Fitting a nanobody to a nuclear transport factor 2 family protein

The chemical problem at this site was to cover greasy side chains while accommodating the charges beside them. The target, a nuclear transport factor 2 family protein from Nocardioides, presented a helix and neighbouring strands where phenylalanines and valines lay among glutamates and arginines. Every structure and binding effect here was computed, and none was measured.

The target sequence: MGQQAEIERRVARLYAEYARAVDDGDLVALRAMVADDVVITRGGETFPGVEEFMAVYQGVVDAGVPCQHAVTGLLVDATPGGGLRVRAYFRALFFDATGTRLVVGRYDDDLVEVDGHLRFAHKRNLVERVVALPASSI

The starting nanobody: EVQLVESGGGLVQPGGSLRLSCVGSGRPSAGYIWGWYRQAPGQEPEFLARIFYTGYTNYADSVKGRFTISRDLAKSTVYLQMDYLKPEDTAVYYCNAYDFFTGDSAWGQGTQVTVSS

The predicted pose of the binder on its target:
Amino acid sequence: MGQQAEIERRVARLYAEYARAVDDGDLVALRAMVADDVVITRGGETFPGVEEFMAVYQGVVDAGVPCQHAVTGLLVDATPGGGLRVRAYFRALFFDATGTRLVVGRYDDDLVEVDGHLRFAHKRNLVERVVALPASSI
Amino acid sequence: EVQLVESGGGLVQPGGSLRLSCVGSGRPSAGYIWGWYRQAPGQEPEFLARIFYTGYTNYADSVKGRFTISRDLAKSTVYLQMDYLKPEDTAVYYCNAYDFFTGDSAWGQGTQVTVSS
């Protein structure tokens, strides 16, 4: 089994863990997934550093809106600097009491390895559509 | 949808102070990140300051120590206190509210600040 296949397996696991951490509000897990100098870019805004990264996701947790993220179509490429570039599709459902929103977009992320662990160095969340749906019931 | 209205701009002498206000309406409460930007003619917009839901603040190096962002949640208002103003602070100042869920930003109309003797 080639080194590329092992890298792709590790990346796929990271994205599964990321999606679950966001959905579960697991800020400890999210902090562990990022480099100390992480940057997040979303919707034209850039949030440099771990403190702004964590403040963004603390806001998500504090909103208390149940959600589920799906990540598909992972492509992993080596970068000239020795890191990884990962491109993927995402869909996120936000189940607000007054209505459900489906956010559709792409990730275009830079990963680095720190002490044997893959971490986000730059997370680029490219929102492409927000679709309003009726409120759901379970 | 959030709508933002800035106020408090004007003409001030070097070394002086101004306080900008940005009143928001129609906003959901918890998911917004508020910020201030400025743009001088012929230049790219410049980030100045932001305040997160948690109260965490961050500043551009160019204004750190001179500008202070604050908020009054009861009034849905964000402020930029600008002290020790310099001619290079002359610009149109914009407030911004970023919705993390949609990735959309709302912008005010801008307010002119002119620092001149």

Residues were numbered sequentially along each chain, without an antibody numbering scheme. Every swap was in the nanobody, and each mutant was built on and compared with the best design so far, called the reference.

Mutant 1. We began with glutamine in place of Arg50, a CDR2 residue that formed salt bridges with the target's Glu45 and Glu52, hydrogen-bonded to its Thr46 backbone and lay against its Phe47. Against the reference, the swap was predicted to leave a far poorer binder. No reliable pose emerged, probably because the shorter, neutral glutamine could not answer the glutamates' charge.

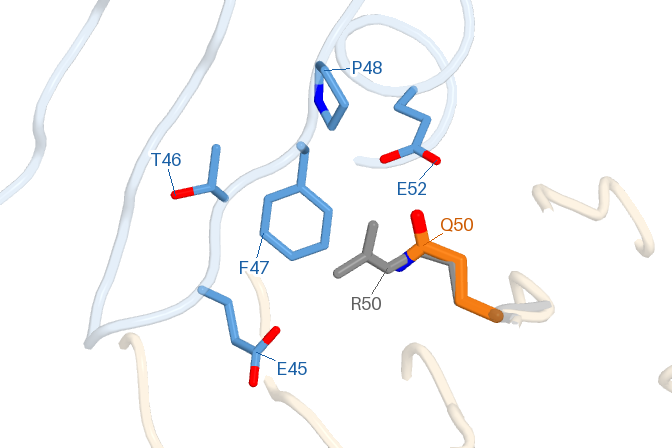
Glutamine in place of Arg50, overlaid on the earlier pose near target Glu45, Phe47 and Glu52, with the old side chain gray, the new one orange and target residues blue. Only one of the repeated predictions is pictured each time, with dashes for its possible hydrogen bonds; a bond that most other predictions lack is treated as absent in the text.

Mutant 2. Next came isoleucine in place of Tyr98, which from CDR3 hydrogen-bonded to the target's Arg42 backbone and touched its Arg42, Glu45 and Phe47. This mutant was a better predicted binder and became the reference. Isoleucine kept the packing on target Glu45 and Phe47. The nanobody's Asp99 gained a salt bridge to target Arg101, while its Arg50 lost the one to Glu45. Nonpolar packing apparently mattered more here than the tyrosine's hydrogen bond.

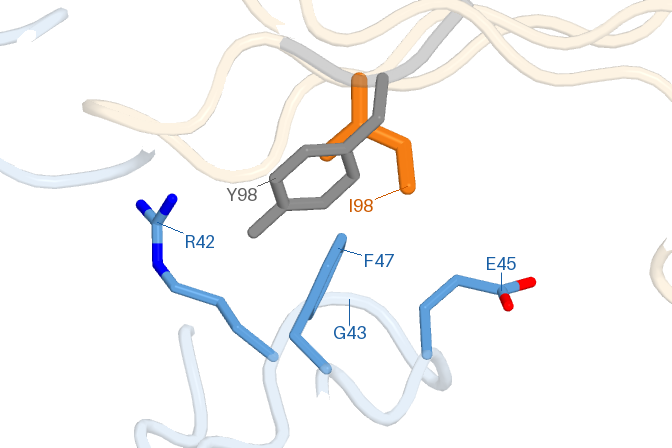
Isoleucine in place of Tyr98, with target Arg42, Glu45 and Phe47.

Mutant 3. Here we had phenylalanine in place of Asp104, a CDR3 residue that only grazed the target's Val130. When it was introduced, the modelled complex was about as tight as before, so the reference stood. The ring did settle on that valine, but a contact so peripheral may have been worth little.

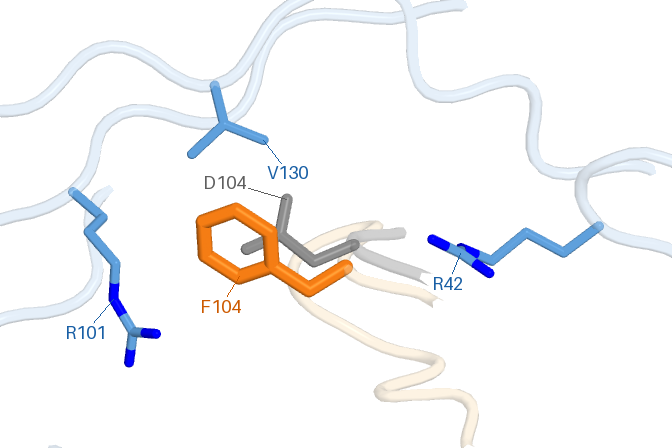
Phenylalanine in place of Asp104, with target Arg101 and Val130.

Mutant 4. This combined asparagine in place of Arg27, valine in place of Phe52, arginine in place of Tyr56 and tyrosine in place of Phe101. Arg27, in CDR1, had no lasting contact. Phe52 and Tyr56, in CDR2, lay along the target's helix around Glu52 and Ala55, with Phe52 also reaching its Phe47; Phe101, in CDR3, touched its Ala63 and Phe94. The swaps appeared to leave predicted affinity much lower, and were dropped. The model found no convincing pose. Losing the ring at position 52 was a plausible cause, but no swap could be singled out.

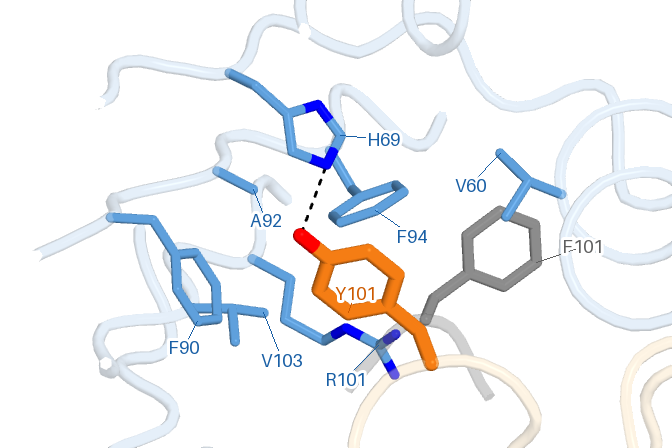
Tyrosine in place of Phe101, with target Val60, Phe94 and Arg101.

Mutant 5. CDR3 received isoleucine in place of Phe101, which touched the target's Ala63 and Phe94, and alanine in place of Gly103, which brushed its Arg42 and Val127. As a variant of the reference, this was predicted to be about equally effective, and was not kept. Ile101 touched target Phe94 and made a backbone hydrogen bond to Arg42, and Ala103 rested on target Val127. Losses elsewhere, including the salt bridge from the nanobody's Asp99, may have offset these gains.

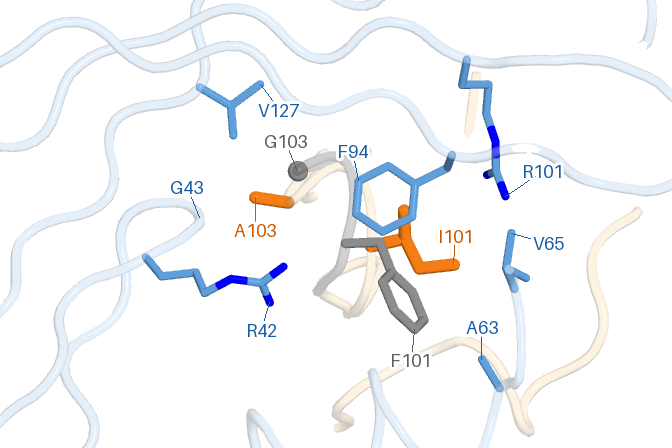
Isoleucine in place of Phe101 and alanine in place of Gly103, with target Arg42, Phe94 and Val127.

Mutant 6. Then came phenylalanine in place of Tyr53, a CDR2 residue lying on the target's Gly59, Asp62 and Ala63, with arginine in place of Gly103, near its Arg42 and Val127. Following these swaps, predicted binding was sharply reduced, and the reference stayed. There was no trustworthy pose to inspect. A bulky cation beside the target's Arg42 could have been responsible, as could the missing hydroxyl.

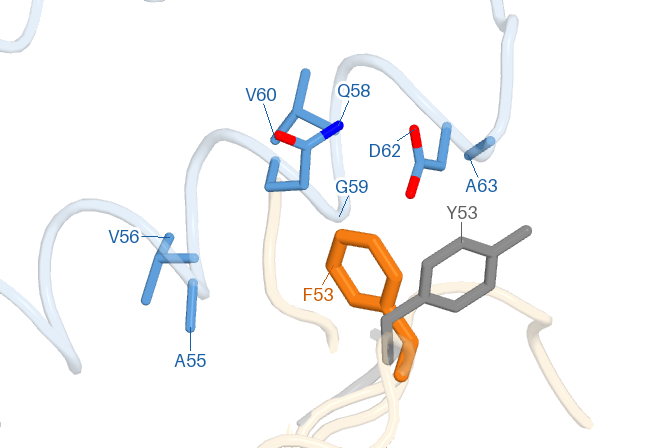
Phenylalanine in place of Tyr53, overlaid on the earlier pose near target Gly59, Asp62 and Ala63.

Mutant 7. This carried histidine in place of Phe52, which touched the target's Phe47, Glu52, Ala55 and Val56, and phenylalanine in place of Ile98, which touched its Glu45 and Phe47. Against the reference, the pair was predicted to make a better binder, and both were carried forward. His52 kept most of the packing and added a hydrogen bond to target Glu52. Phe98 extended to target Arg42 and Gly43, and the nanobody's Arg50 regained its bridge to Glu45. A polar ring plausibly suited a partly acidic patch, though either swap could have supplied the gain.

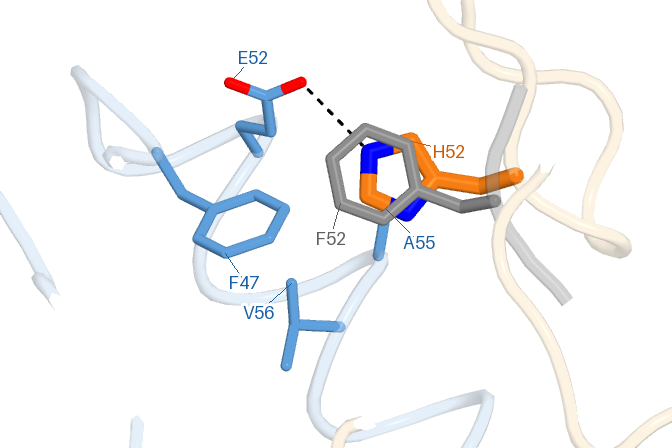
Histidine in place of Phe52, with target Phe47, Glu52, Ala55 and Val56.

Mutant 8. We then had histidine in place of Asn96, at the base of CDR3, where it scarcely reached the target's Glu45. The mutant was about as good a predicted binder as the reference, which remained. Histidine leaned on that glutamate without forming a salt bridge or hydrogen bond, perhaps explaining why so little changed.

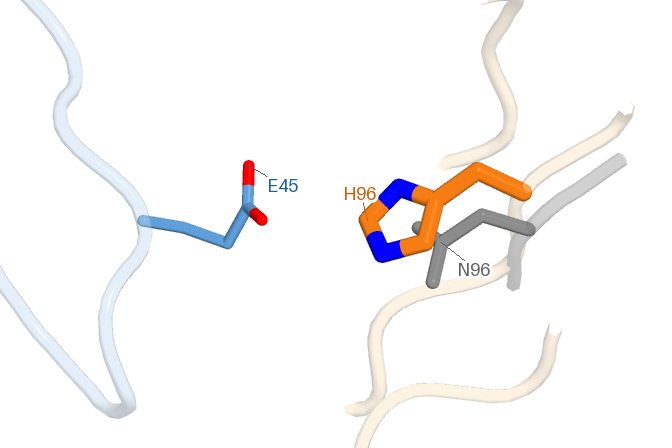
Histidine in place of Asn96, with target Glu45.

Mutant 9. This paired valine in place of Tyr56, which covered the target's Glu51, Glu52 and Ala55, with isoleucine in place of Phe101, then touching its Val60, Ala63 and Phe94. With these introduced, the modelled complex was tighter, and it became the reference. Val56 retained target Glu51 and Ala55; Ile101 retained target Phe94 and the backbone bond to Arg42. The contacts shrank, so they did not explain the gain, although compact side chains may have let the loops seat more easily.

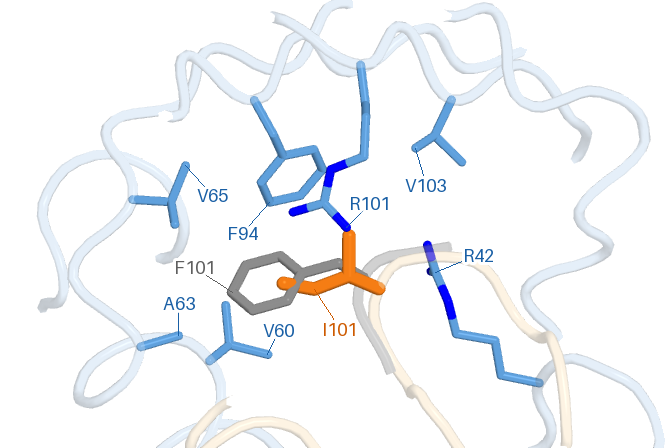
Isoleucine in place of Phe101, with target Arg42, Val60, Ala63 and Phe94.

Mutant 10. Next were alanine in place of Asn58, a CDR2 residue hydrogen-bonded to the target's Glu52, and alanine in place of Gly103, now just brushing its Gly43. The pair seemed to leave predicted affinity higher, and both were kept. Ala58 still touched target Glu52, and Ala103 met target Val127. The nanobody's Arg50 lost its bridge to Glu45, and its Phe98 left Arg42 and Gly43. The new methyl contact may have helped, but the same swap had been part of mutant 5, which brought no gain.

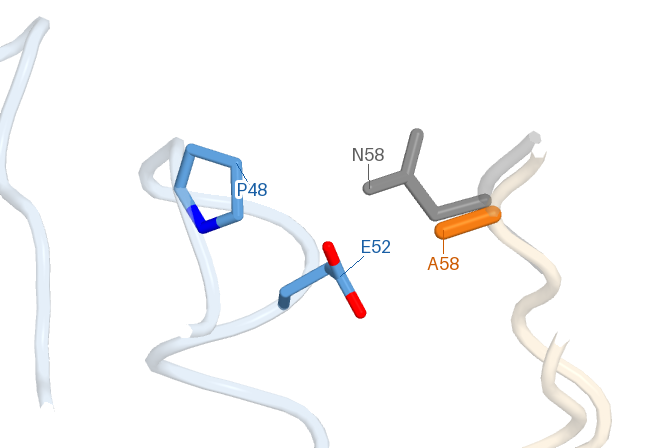
Alanine in place of Asn58, with target Pro48 and Glu52.

Mutant 11. This brought threonine in place of Val56, leucine in place of Phe100, threonine in place of Ile101 and glycine in place of Thr102. Val56 touched the target's Glu51 and Ala55, while in CDR3 Phe100 nestled among its Ile40, Arg42, Phe47, Val56 and Val60, Ile101 met its Phe94, and Thr102 its Val130. This variant was predicted to be a much weaker binder and was discarded. Leu100 packed only on target Val56 and Gly59, and Thr56 lost target Ala55. Thr101 and Gly102 made new hydrogen bonds, which probably could not repay the lost nonpolar packing, though the blame could not be divided.

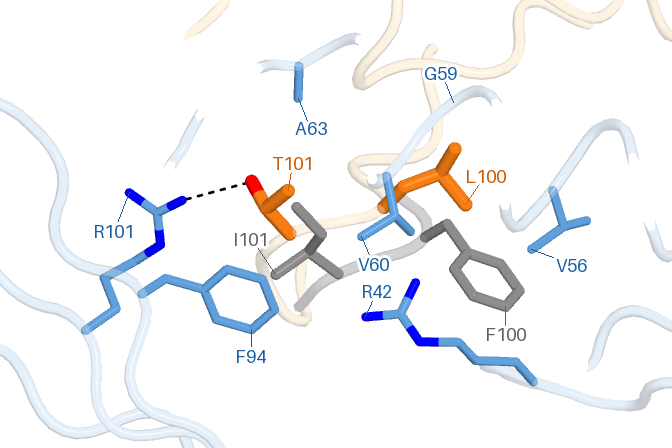
Leucine in place of Phe100 and threonine in place of Ile101, with target Arg42, Val56, Val60 and Phe94.

Mutant 12. Here was serine in place of His52, whose ring lay on the target's Phe47 and Ala55 and hydrogen-bonded to its Glu52. Following the swap, predicted binding was greatly reduced, so histidine stayed. Serine hardly reached even target Ala55. Since phenylalanine had served here without that hydrogen bond, the missing ring was the likelier cause.

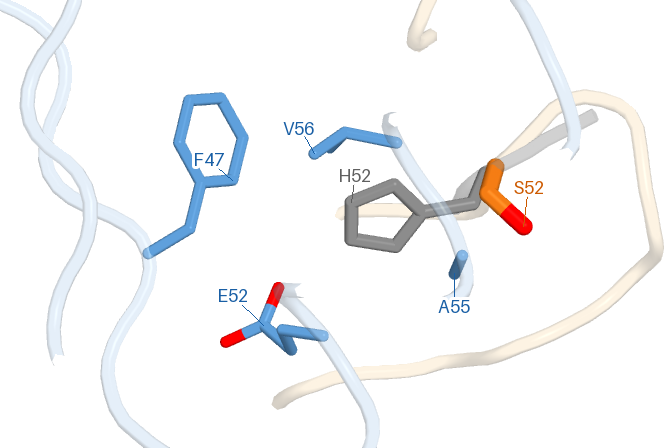
Serine in place of His52, with target Phe47, Glu52 and Ala55.

Mutant 13. This combined isoleucine in place of Pro28 and alanine in place of Gly31 in CDR1, asparagine in place of Thr54 in CDR2, and glutamate in place of Asp104. Only Thr54 had a steady contact, with the target's Gln58. Against the reference, the set was predicted to give a better binder, and all were adopted. Asn54 packed on target Ala55, Ala31 skimmed the same helix, Glu104 grazed target Val130, and Ile28 made no lasting contact. Such light contacts offered no clear explanation.

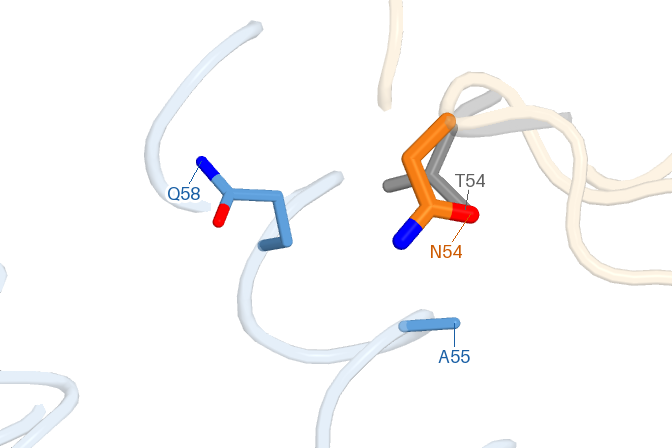
Asparagine in place of Thr54, with target Ala55 and Gln58.

Mutant 14. Then came valine in place of Ala31, lightly touching the target's Gly59, Val60 and Ala63, and isoleucine in place of Thr102, resting on its Arg101 and Val130. The mutant was roughly as good a predicted binder as the reference, which stood. Both residues kept the same partners, suggesting that the added bulk found nothing new to fill.

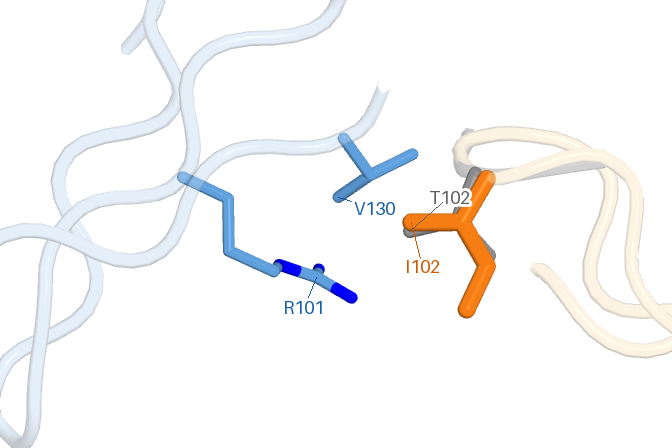
Isoleucine in place of Thr102, with target Arg101 and Val130.

Mutant 15. This had isoleucine in place of Arg50, which engaged the target's Thr46, Phe47 and Glu52, and valine in place of Thr102, on its Arg101 and Val130. When these were introduced, the modelled complex was far weaker, and neither was kept. No dependable pose was found. Isoleucine had been tolerated at 102, and glutamine alone at 50 had been damaging, so suspicion fell on losing the arginine.

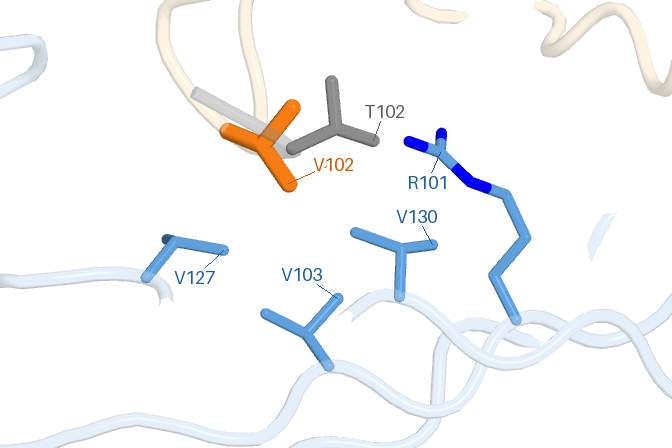
Valine in place of Thr102, with target Arg101 and Val130.

Mutant 16. Here we had phenylalanine in place of Ile33, a CDR1 residue on the target's Phe47, and tyrosine in place of Val56, on its Glu51 and Ala55. These appeared to leave predicted affinity much lower, and the reference held. Phe33 still met target Phe47 and Tyr56 added target Glu52, but the nanobody's Arg27 lost a salt bridge to target Asp96, and its Asn54 left Ala55. The rings may have crowded their neighbours, although tyrosine at 56 had been workable in earlier designs.

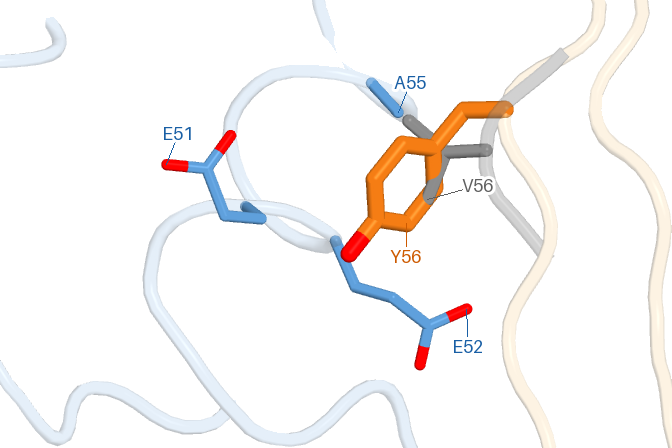
Tyrosine in place of Val56, with target Glu51, Glu52 and Ala55.

The best design overall was mutant 13, predicted to bind far better than the start, with a confidently modelled interface. It had acquired Ile28, Ala31, His52, Asn54, Val56, Ala58, Phe98, Ile101, Ala103 and Glu104.

Its sequence: EVQLVESGGGLVQPGGSLRLSCVGSGRISAAYIWGWYRQAPGQEPEFLARIHYNGVTAYADSVKGRFTISRDLAKSTVYLQMDYLKPEDTAVYYCNAFDFITAESAWGQGTQVTVSS

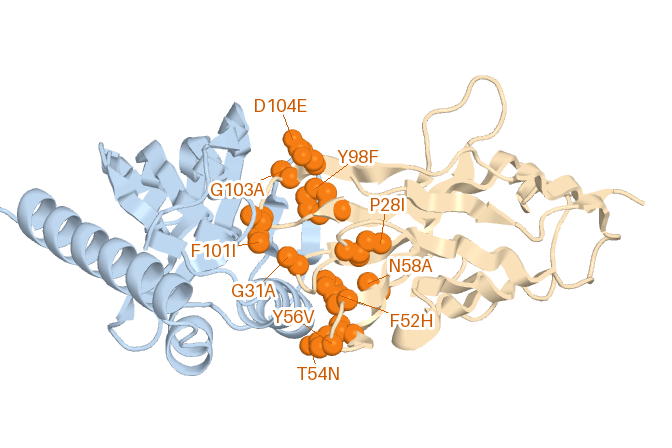
The final complex, with the target pale blue, the nanobody pale orange and side chains differing from the start as orange spheres.

So what did this target want? The predictions favored surrounding its Phe47 with the nanobody's Ile33, an arginine at 50 that also paired with target Glu52, a ring at 52, preferably histidine in the company tested, and a nonpolar residue at 98. In CDR3, they favored keeping Phe100 in the hydrophobic patch around target Val56 and Val60, a nonpolar residue at 101 on target Phe94, backbone hydrogen bonds to target Arg42, and Asp99 opposite target Arg101. Compact residues at nanobody positions 56, 58 and 103 accompanied gains, though never in isolation.

The clearest things to avoid, by these predictions, were losing the nanobody's Arg50 and shrinking its residue 52. More tentatively, they argued against trading CDR3's nonpolar packing for hydrogen bonds, putting arginine at 103, or installing large rings at 33 and 56 together. Extra bulk at the rim bought no predicted advantage.